A minibinder against Trypanosoma cruzi alpha-tubulin N-acetyltransferase 1

The starting design is a 64-residue minibinder with three strands and a helix, set against a strand of the N-acetyltransferase domain of Trypanosoma cruzi alpha-tubulin N-acetyltransferase 1. All structures and binding effects described here are computed, and none has been measured.

Target sequence: SQVALLPKLSLPDGVTVWDGTALEYERRCNNVDEHAVHLMQTINILGIRSKEAQCLNTVLTSVARLRENRQARVYLLCQDGYGVGILKMGVKKLFVTHPSYSSLVEIDPLCVLDFFVDTSFQRKGFGKTLFDAMLLNEGLNPGEVAIDRPSVKFLAFLQKYYGLVEYTPQSNNFVVFHRYF

Starting binder: MKRKIKIEIEIIEDEKDDDDKVFVRIRIYRDGNQPSPQVFLFKIPKSNLEDEIEKAIEKFLKFI

The predicted pose of the binder on its target:
């Protein structure tokens, strides 16, 4: 595990929510003991680790990306003073095939754009904790989110914990479960 | 000028989950012009509620 290589945060155990505005406020108004710097480093490092774990060509979660997209936010899971997981959410305009009519419909769902729990903390329920916290905070049922290019492992997680199984394959690489409709 | 700090605490119970635990959402508005509050969410046993809320608030307030 690389948790010990991340900076120690002054955050309690649990989930905090950060968008570009909140991060800038923290940098401007709460710079004591490098708190904002450590928070931003944590987000950036976990974003890089997520990219590496998914074998992607680009980082999906970073402070810079959150600054650029004002609707996006990252849920940061902390344990014992360290960031151990991230879940990035954002609204996307999608054109998807309706499961009943085979026609394209336009929807603006909240989407999972990145989801990563540090390897040392996987299979200990922290992924579910992070996802549940997001659903509660957003006021959503599990099927009411779309997923950007989910891995087989992530689809298995969604089936196991939320019973989400059925979807129509889409050309845009998003998964929208039939239950969304 | 006076500075207003607002703290909203919501205790959220899901009847389908373990009856012993609840979700807590804390929203902290540290400035009247702050458009996005700090949001903290955690799941704890009901018996620990007062202690864990106090600890969470103390961690956020030391940076105000």
């Amino acid at each position: 595990s690389q948790v010990a290589l991340l900076p120690k945060l002054s955050l309690p155990d649990g989930v905090t929510v950060w968008d570009g505005t909140a991060l800038e406020y923290e940098r401007r108004c709460n710079n004591v003991d490098e708190h904002a710097v450590h928070l931003m480093q944590t987000i950036n490092i976990l974003g890089i680790r997520s990219k590496e774990a998914q074998c992607l060509n680009t980082v999906l979660t970073s402070v810079a990306r959150l600054r650029e997209n004002r609707q996006a936010r990252v849920y940061l899971l902390c344990q014992d003073g360290y960031g151990v997981g991230i879940l990035k959410m954002g609204v996307k305009k999608l054109f998807v095939t309706h499961p009943s009519y085979s026609s394209l419909v336009e929807i603006d769902p909240l989407c999972v754009l990145d989801f990563f729990v540090d390897t040392s903390f996987q299979r200990k329920g922290f992924g579910k904790t992070l996802f549940d916290a997001m659903l509660l905070n957003e006021g959503l049922n599990p099927g009411e989110v779309a997923i950007d290019r989910p891995s087989v492992k992530f689809l298995a997680f969604l089936q196991k914990y939320y019973g989400l199984v059925e979807y129509t394959p889409q050309s845009n690489n998003f998964v929208v479960f039939h239950r969304y409709f | 000028m006076k500075r207003k700090i607002k703290i909203e605490i919501e205790i959220i119970e899901d009847e389908k989950d373990d009856d012993d635990k609840v979700f807590v959402r804390i929203r902290i508005y540290r400035d009247g012009n702050q458009p996005s509050p700090q949001v903290f969410l955690f799941k704890i046993p009901k018996s620990n509620l007062e202690d864990e809320i106090e600890k969470a608030i103390e961690k956020f307030l030391k940076f105000i």

The binder's third strand pairs with the target's, its Val39 and Leu41 making backbone hydrogen bonds to target Val17 and Val15. Between them, binder Phe40 lies across the target stretch from Pro12 to Thr16. On one flank, binder Ile12, Phe23 and Arg25 meet the target helix carrying Leu136 and Asn137. On the other, the binder's helix rests Lys59, Phe60 and Phe63 on the target loop from Ser10 to Pro12, while binder Arg30 forms a salt bridge with target Glu26. Each mutant is made from the best design so far, the incumbent, and compared with it.

1. Glu13Asp with Asn33Arg leaves predicted binding about where it was, and the starting design stays. Both are binder loop positions with no steady hold on the target before or after, which probably explains the indifference.

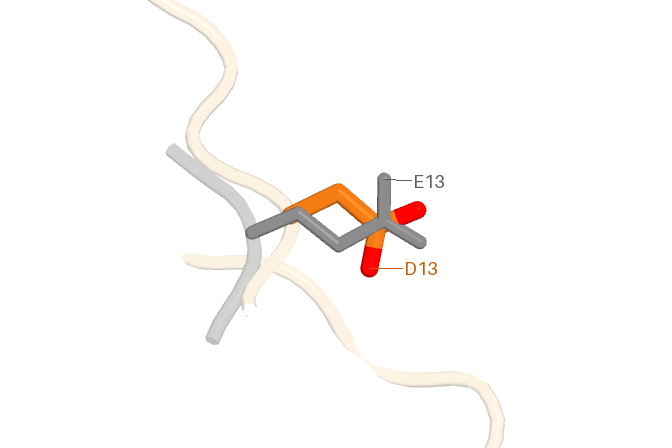
Glu13Asp, with no target residue near enough to draw; in the close-ups, old side chains are gray, new ones orange and target residues blue. Each close-up shows one of several predicted models, with close polar atoms joined by dashes; only those that persist from model to model count as bonds in the text.

2. The mutant with Phe23Leu, Arg30Gln, Gln38Arg and Phe40Trp is predicted to bind far worse and is dropped. Binder Leu23 keeps target Leu136 but loses Asp132 and Ala133. The salt bridge to target Glu26 passes from binder position 30 to 38. Binder Trp40 hydrogen-bonds to the backbone of target Asp13 but no longer covers Gly14 and Val15. The new polar contacts may be poor compensation for lost packing, though no one substitution can be blamed.

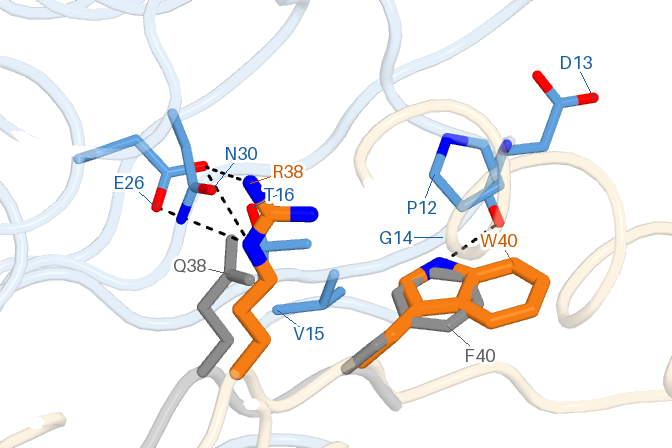
Phe40Trp and Gln38Arg, with target Pro12 through Thr16, Glu26 and Asn30.

3. Phe60Leu is expected to help, and becomes the incumbent. In the binder's helix, phenylalanine touches target Leu11 and Pro12, whereas leucine touches only Pro12. Binder Arg30 also loses its salt bridge, and binder Leu41 some of its packing. A smaller hydrophobic side chain may seat the helix more comfortably, but the contacts themselves do not explain the gain.

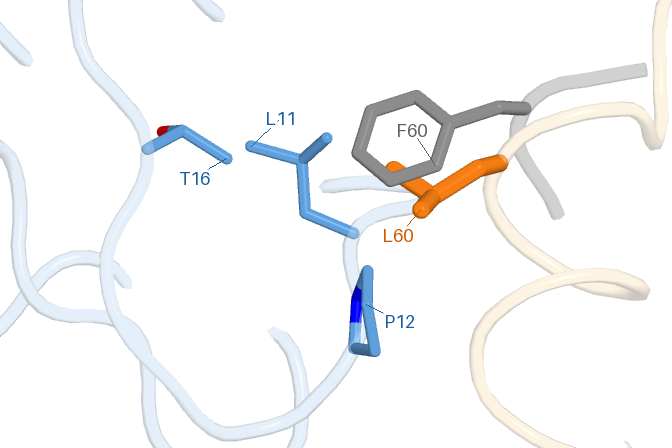
Phe60Leu beside target Leu11, Pro12 and Thr16.

4. Phe63Tyr makes no real difference to predicted binding and is not kept. Near the end of the binder's helix, either ring lies against target Ser10, Val32 and His35, and the added hydroxyl finds no steady partner.

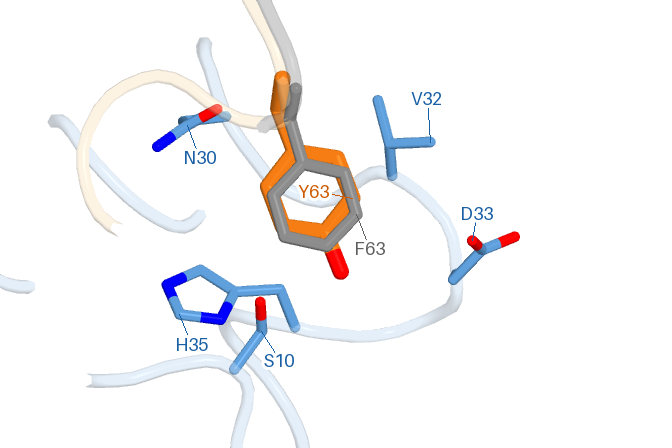
Phe63Tyr with target Ser10, Asn30, Val32, Asp33 and His35.

5. With Lys62Leu and Phe63Tyr together, the design is predicted to bind better, and both are carried forward. Binder Lys62 only grazes target Ser10, but leucine lies against target His35. Binder Tyr63 now hydrogen-bonds to the backbone of target Ser10 and extends its packing to Leu11, Trp18 and Leu39. Since tyrosine alone changes little, the leucine makes the difference in this background, perhaps by letting the ring settle into that hydrophobic patch.

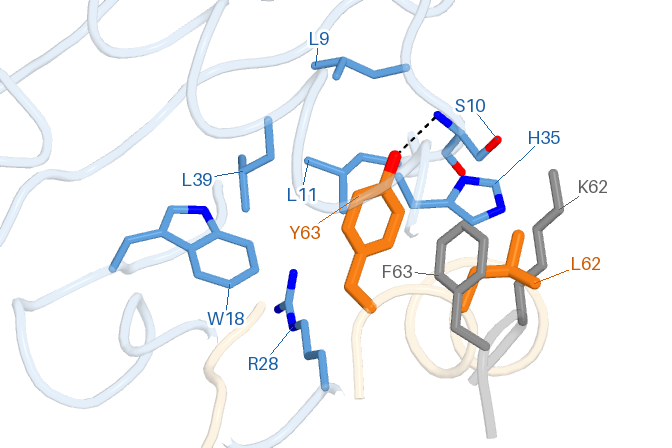
Lys62Leu and Phe63Tyr, the old binder laid onto the new pose, with target residues including Ser10, Leu11, Trp18, His35 and Leu39.

6. Asp31Ser plus Leu41Met is expected to hurt, so the incumbent stands. Binder Ser31, in a loop, merely brushes target Tyr25. Binder Met41 keeps the backbone bond to target Val15 and reaches further than leucine, to Tyr75 and Ala133. However, binder Val39 loses its pairing with target Val17, and binder Arg25 its bond to the backbone of target Asn137. The longer side chain may be prying the strands apart, although it is not tested alone.

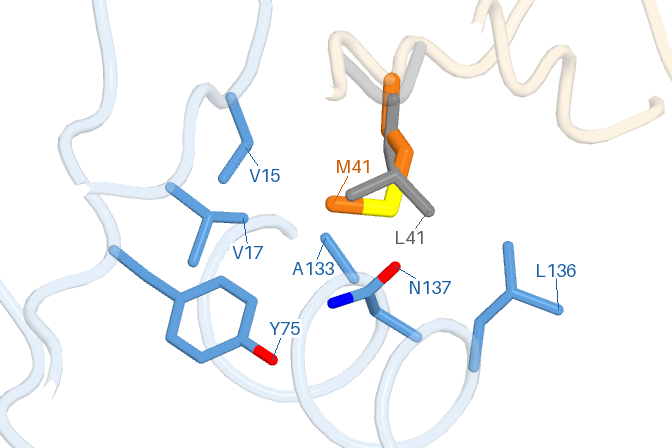
Leu41Met among target Val15, Val17, Tyr75, Ala133, Leu136 and Asn137.

7. Leu41Asp alone is predicted to bind far worse and is discarded. Leucine pairs with target Val15 and leans on Asn137, whereas the mutant cannot be placed on the target with confidence. The likely reason is that a carboxylate is costly to bury in this largely nonpolar space between the target's strand and helix.

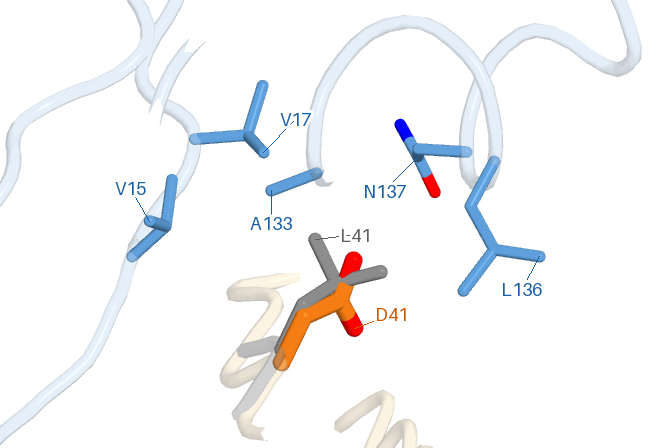
Leu41Asp laid onto the earlier design's pose, with target Val15, Val17, Ala133, Leu136 and Asn137.

8. Combining Arg3Lys, Ile12Val, Arg30Ile and Gln34Asn is expected to hurt badly, and none is kept. Binder position 3 stays clear of the target, and binder Val12 still meets target Leu136. Binder Ile30 removes a positive charge from beside target Arg28 and, like binder Asn34, lies near target Tyr25. These changes look harmless, but binder Ile38's predecessor contact is not the only concern: the helix also loosens, with binder Leu62 leaving target His35 and binder Tyr63 leaving target Leu11. Which substitution is responsible is unclear.

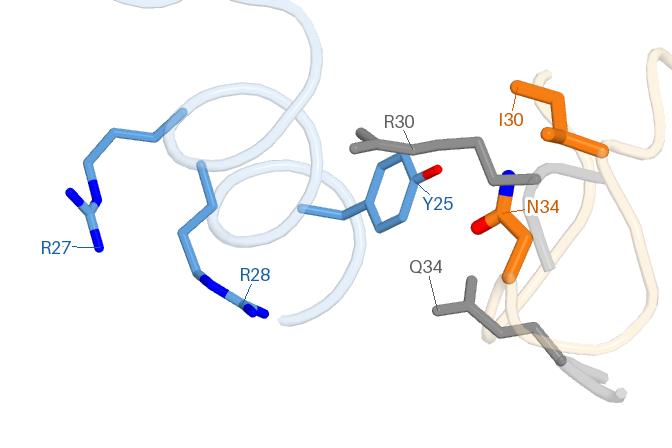
Arg30Ile and Gln34Asn near target Tyr25, Arg27 and Arg28.

9. The mutant carrying Glu8Ile, Pro37Leu, Gln38Ile and Leu41Ile is predicted to bind better and takes over as incumbent. Binder Ile8 has no steady target contact, and the other substitutions lie in the pairing strand. There Leu37 skims target Ala22, Ile38 takes glutamine's place on target Trp18, and Ile41 adds target Ala133 while keeping Val15 and Asn137. Isoleucine favors strand conformation, and replacing proline frees a backbone amide, so a steadier strand is a plausible cause. The credit belongs to the set.

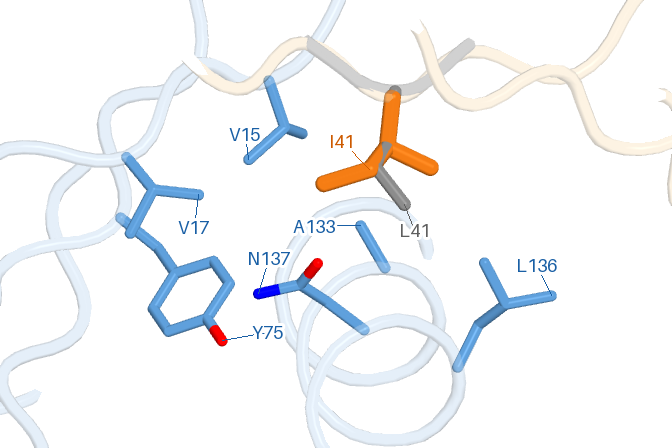
Leu41Ile with target Val15, Val17, Tyr75, Ala133, Leu136 and Asn137.

10. Ile12Ala, Ile38Val, Phe42Tyr and Lys59Gly together bring a large predicted loss, and the incumbent holds. Binder Ala12 no longer reaches target Leu136, Val38 loses target Trp18, and Gly59 gives up lysine's packing along target Ser10 to Pro12. Binder position 42 stays marginal with either ring. Shortening side chains across the interface probably strips away too much buried surface, and glycine may also weaken the helix.

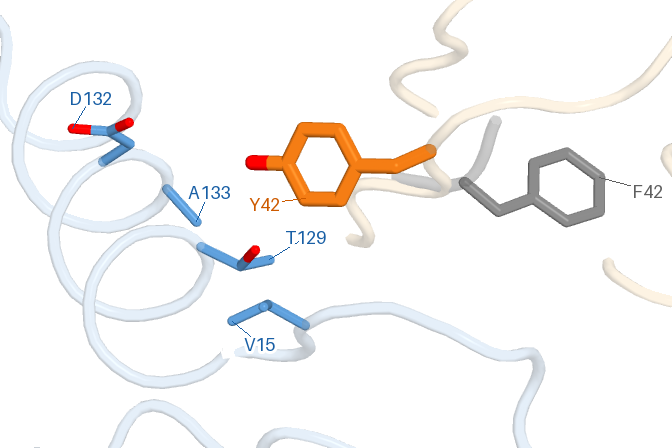
Phe42Tyr, the old binder laid onto the new pose, with target Val15, Thr129, Asp132 and Ala133.

11. Gln34Arg, Ser36Pro, Val39Thr and Ile64Val are predicted to be roughly neutral as a group and are not adopted. Binder positions 34 and 36 let go of target Arg28, while the backbone of the terminal Val64 bonds to target Arg27. Binder Thr39, branched like valine, preserves both pairing and packing with target Val17. The peripheral losses and gains may simply cancel.

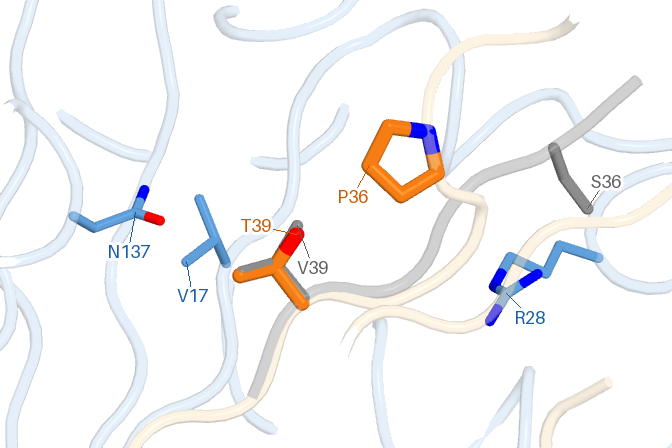
Val39Thr and Ser36Pro with target Val17, Arg28 and Asn137.

12. On its own, Phe40Trp is expected to hurt severely, and phenylalanine stays. The pose shifts, taking binder residue 40 away from the target's Pro12 to Thr16 surface and over to Leu136 and Asn137, with its backbone now bonded to target Val15. Binder Leu62 loses target His35 as well. The larger indole apparently cannot reproduce phenylalanine's fit, which may also have contributed to the result of mutant 2.

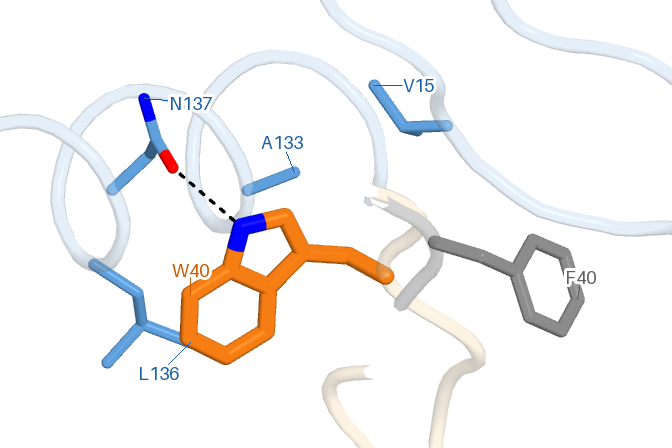
Phe40Trp, the old binder laid onto the new pose, with target Val15, Ala133, Leu136 and Asn137.

13. Phe23Tyr with Val39Thr is expected neither to help nor to hurt, leaving the incumbent in place. Binder Tyr23 rests on target Leu136 as phenylalanine does, and binder Thr39 again holds target Val17. Both positions seem to tolerate a hydroxyl when the shape is conserved.

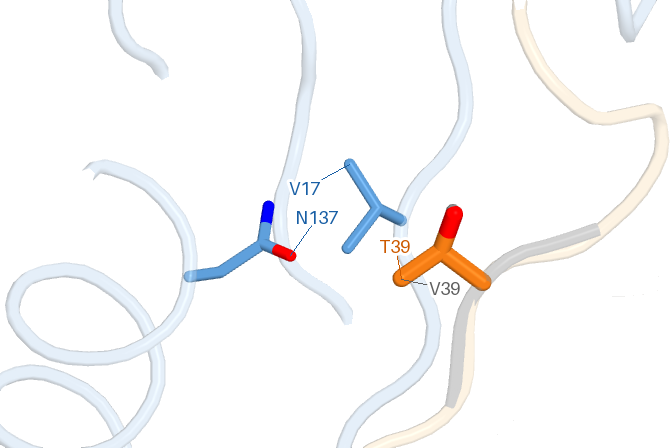
Val39Thr beside target Val17 and Asn137.

14. The pair Ser36Asp and Ala56Glu is predicted to bind much worse and is rejected. Binder residue 36 moves from target Arg28 to Tyr25, forming no salt bridge. In the binder's helix, alanine sits against target Pro12, but glutamate hardly reaches it. The pose shifts, with binder Ile38 losing target Trp18 and binder Phe40 losing target Val15. A long, charged side chain may not fit where alanine meets the proline, though the aspartate could contribute.

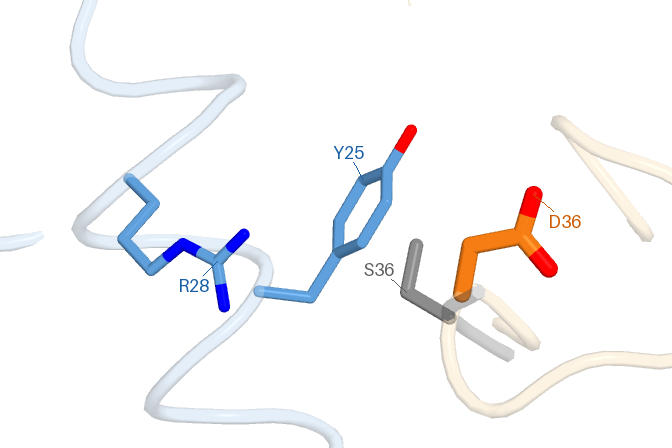
Ser36Asp with target Tyr25 and Arg28.

15. Ile11Val and Asn33Arg leave the prediction essentially unchanged and are not retained. Neither binder position, one in the first strand and one in a loop, engages the target steadily with either side chain. This agrees with mutant 1 that position 33 matters little.

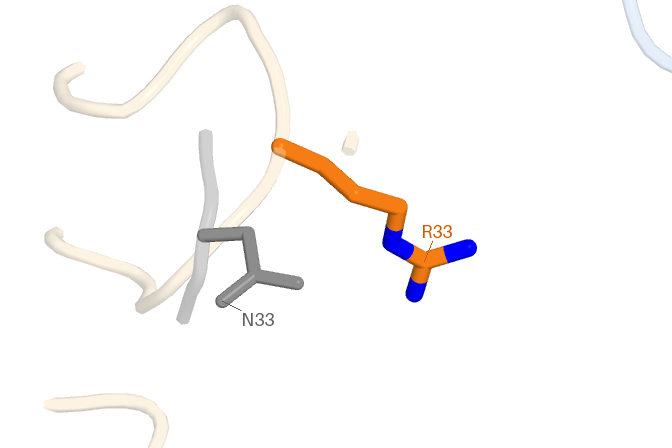
Asn33Arg, the old binder laid onto the new pose, with no target residue near enough to draw.

16. Phe40Met, Phe42Leu, Lys59His and Tyr63Ile together are expected to hurt, and the incumbent remains. Binder Met40 misses target Asp13 and Val15, His59 retains only target Pro12, and Leu42 is as marginal as phenylalanine. Binder Ile63 loses tyrosine's hydrogen bond to target Ser10 and its packing on Leu11, His35 and Leu39. Thinner coverage of the target loop is the likely cost, and the return of binder Arg30's salt bridge to target Glu26 does not offset it.

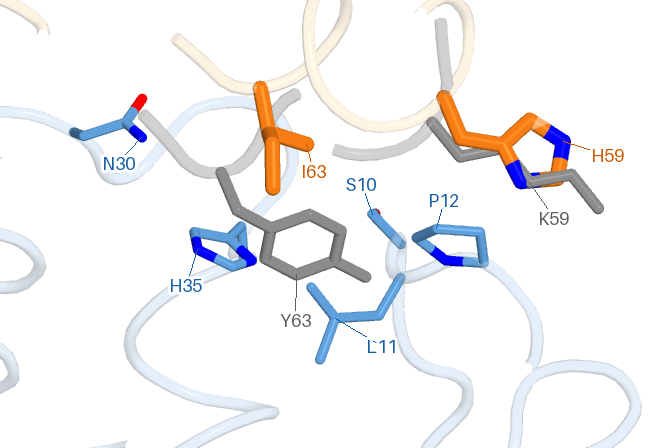
Tyr63Ile and Lys59His, the old binder laid onto the new pose, with target Ser10, Leu11, Pro12, Asn30 and His35.

The best design overall is mutant 9, which carries Glu8Ile, Pro37Leu, Gln38Ile, Leu41Ile, Phe60Leu, Lys62Leu and Phe63Tyr. It is predicted to bind far better than the start, with a confidently modelled interface.

Final binder: MKRKIKIIIEIIEDEKDDDDKVFVRIRIYRDGNQPSLIVFIFKIPKSNLEDEIEKAIEKLLLYI

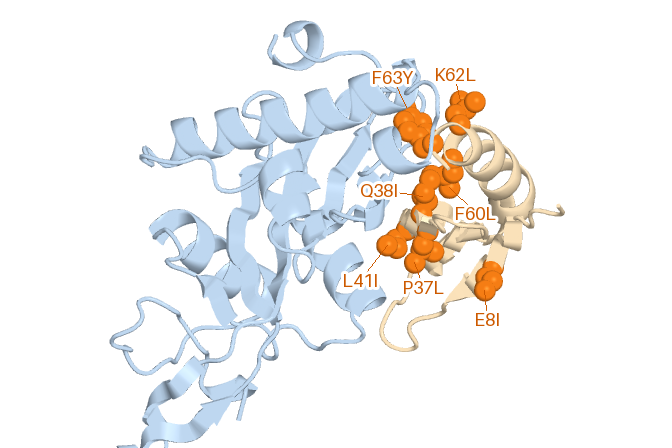
The final complex, with the target pale blue, the binder pale orange and side chains that differ from the start as orange spheres.

For this target, the predictions favor a binder strand paired with target Val15 and Val17. That strand does best with phenylalanine at binder position 40, a branched hydrophobic residue at 41, valine or threonine at 39, and a side chain at 38 that reaches target Trp18. In the binder's helix, they favor Ala56 and Leu60 against target Pro12, Lys59 along the same loop, and Leu62 with Tyr63 around target His35. On the other flank, the best design keeps binder Ile12 and an aromatic ring at 23 on target Leu136, with binder Arg25 bonded to target Asn137. The clearest things to avoid are tryptophan at binder position 40 and aspartate at 41. Mutants with several substitutions also caution against a charge at 56 and against trimming the side chains that cover the target, while those varying loop positions away from the interface show little predicted gain.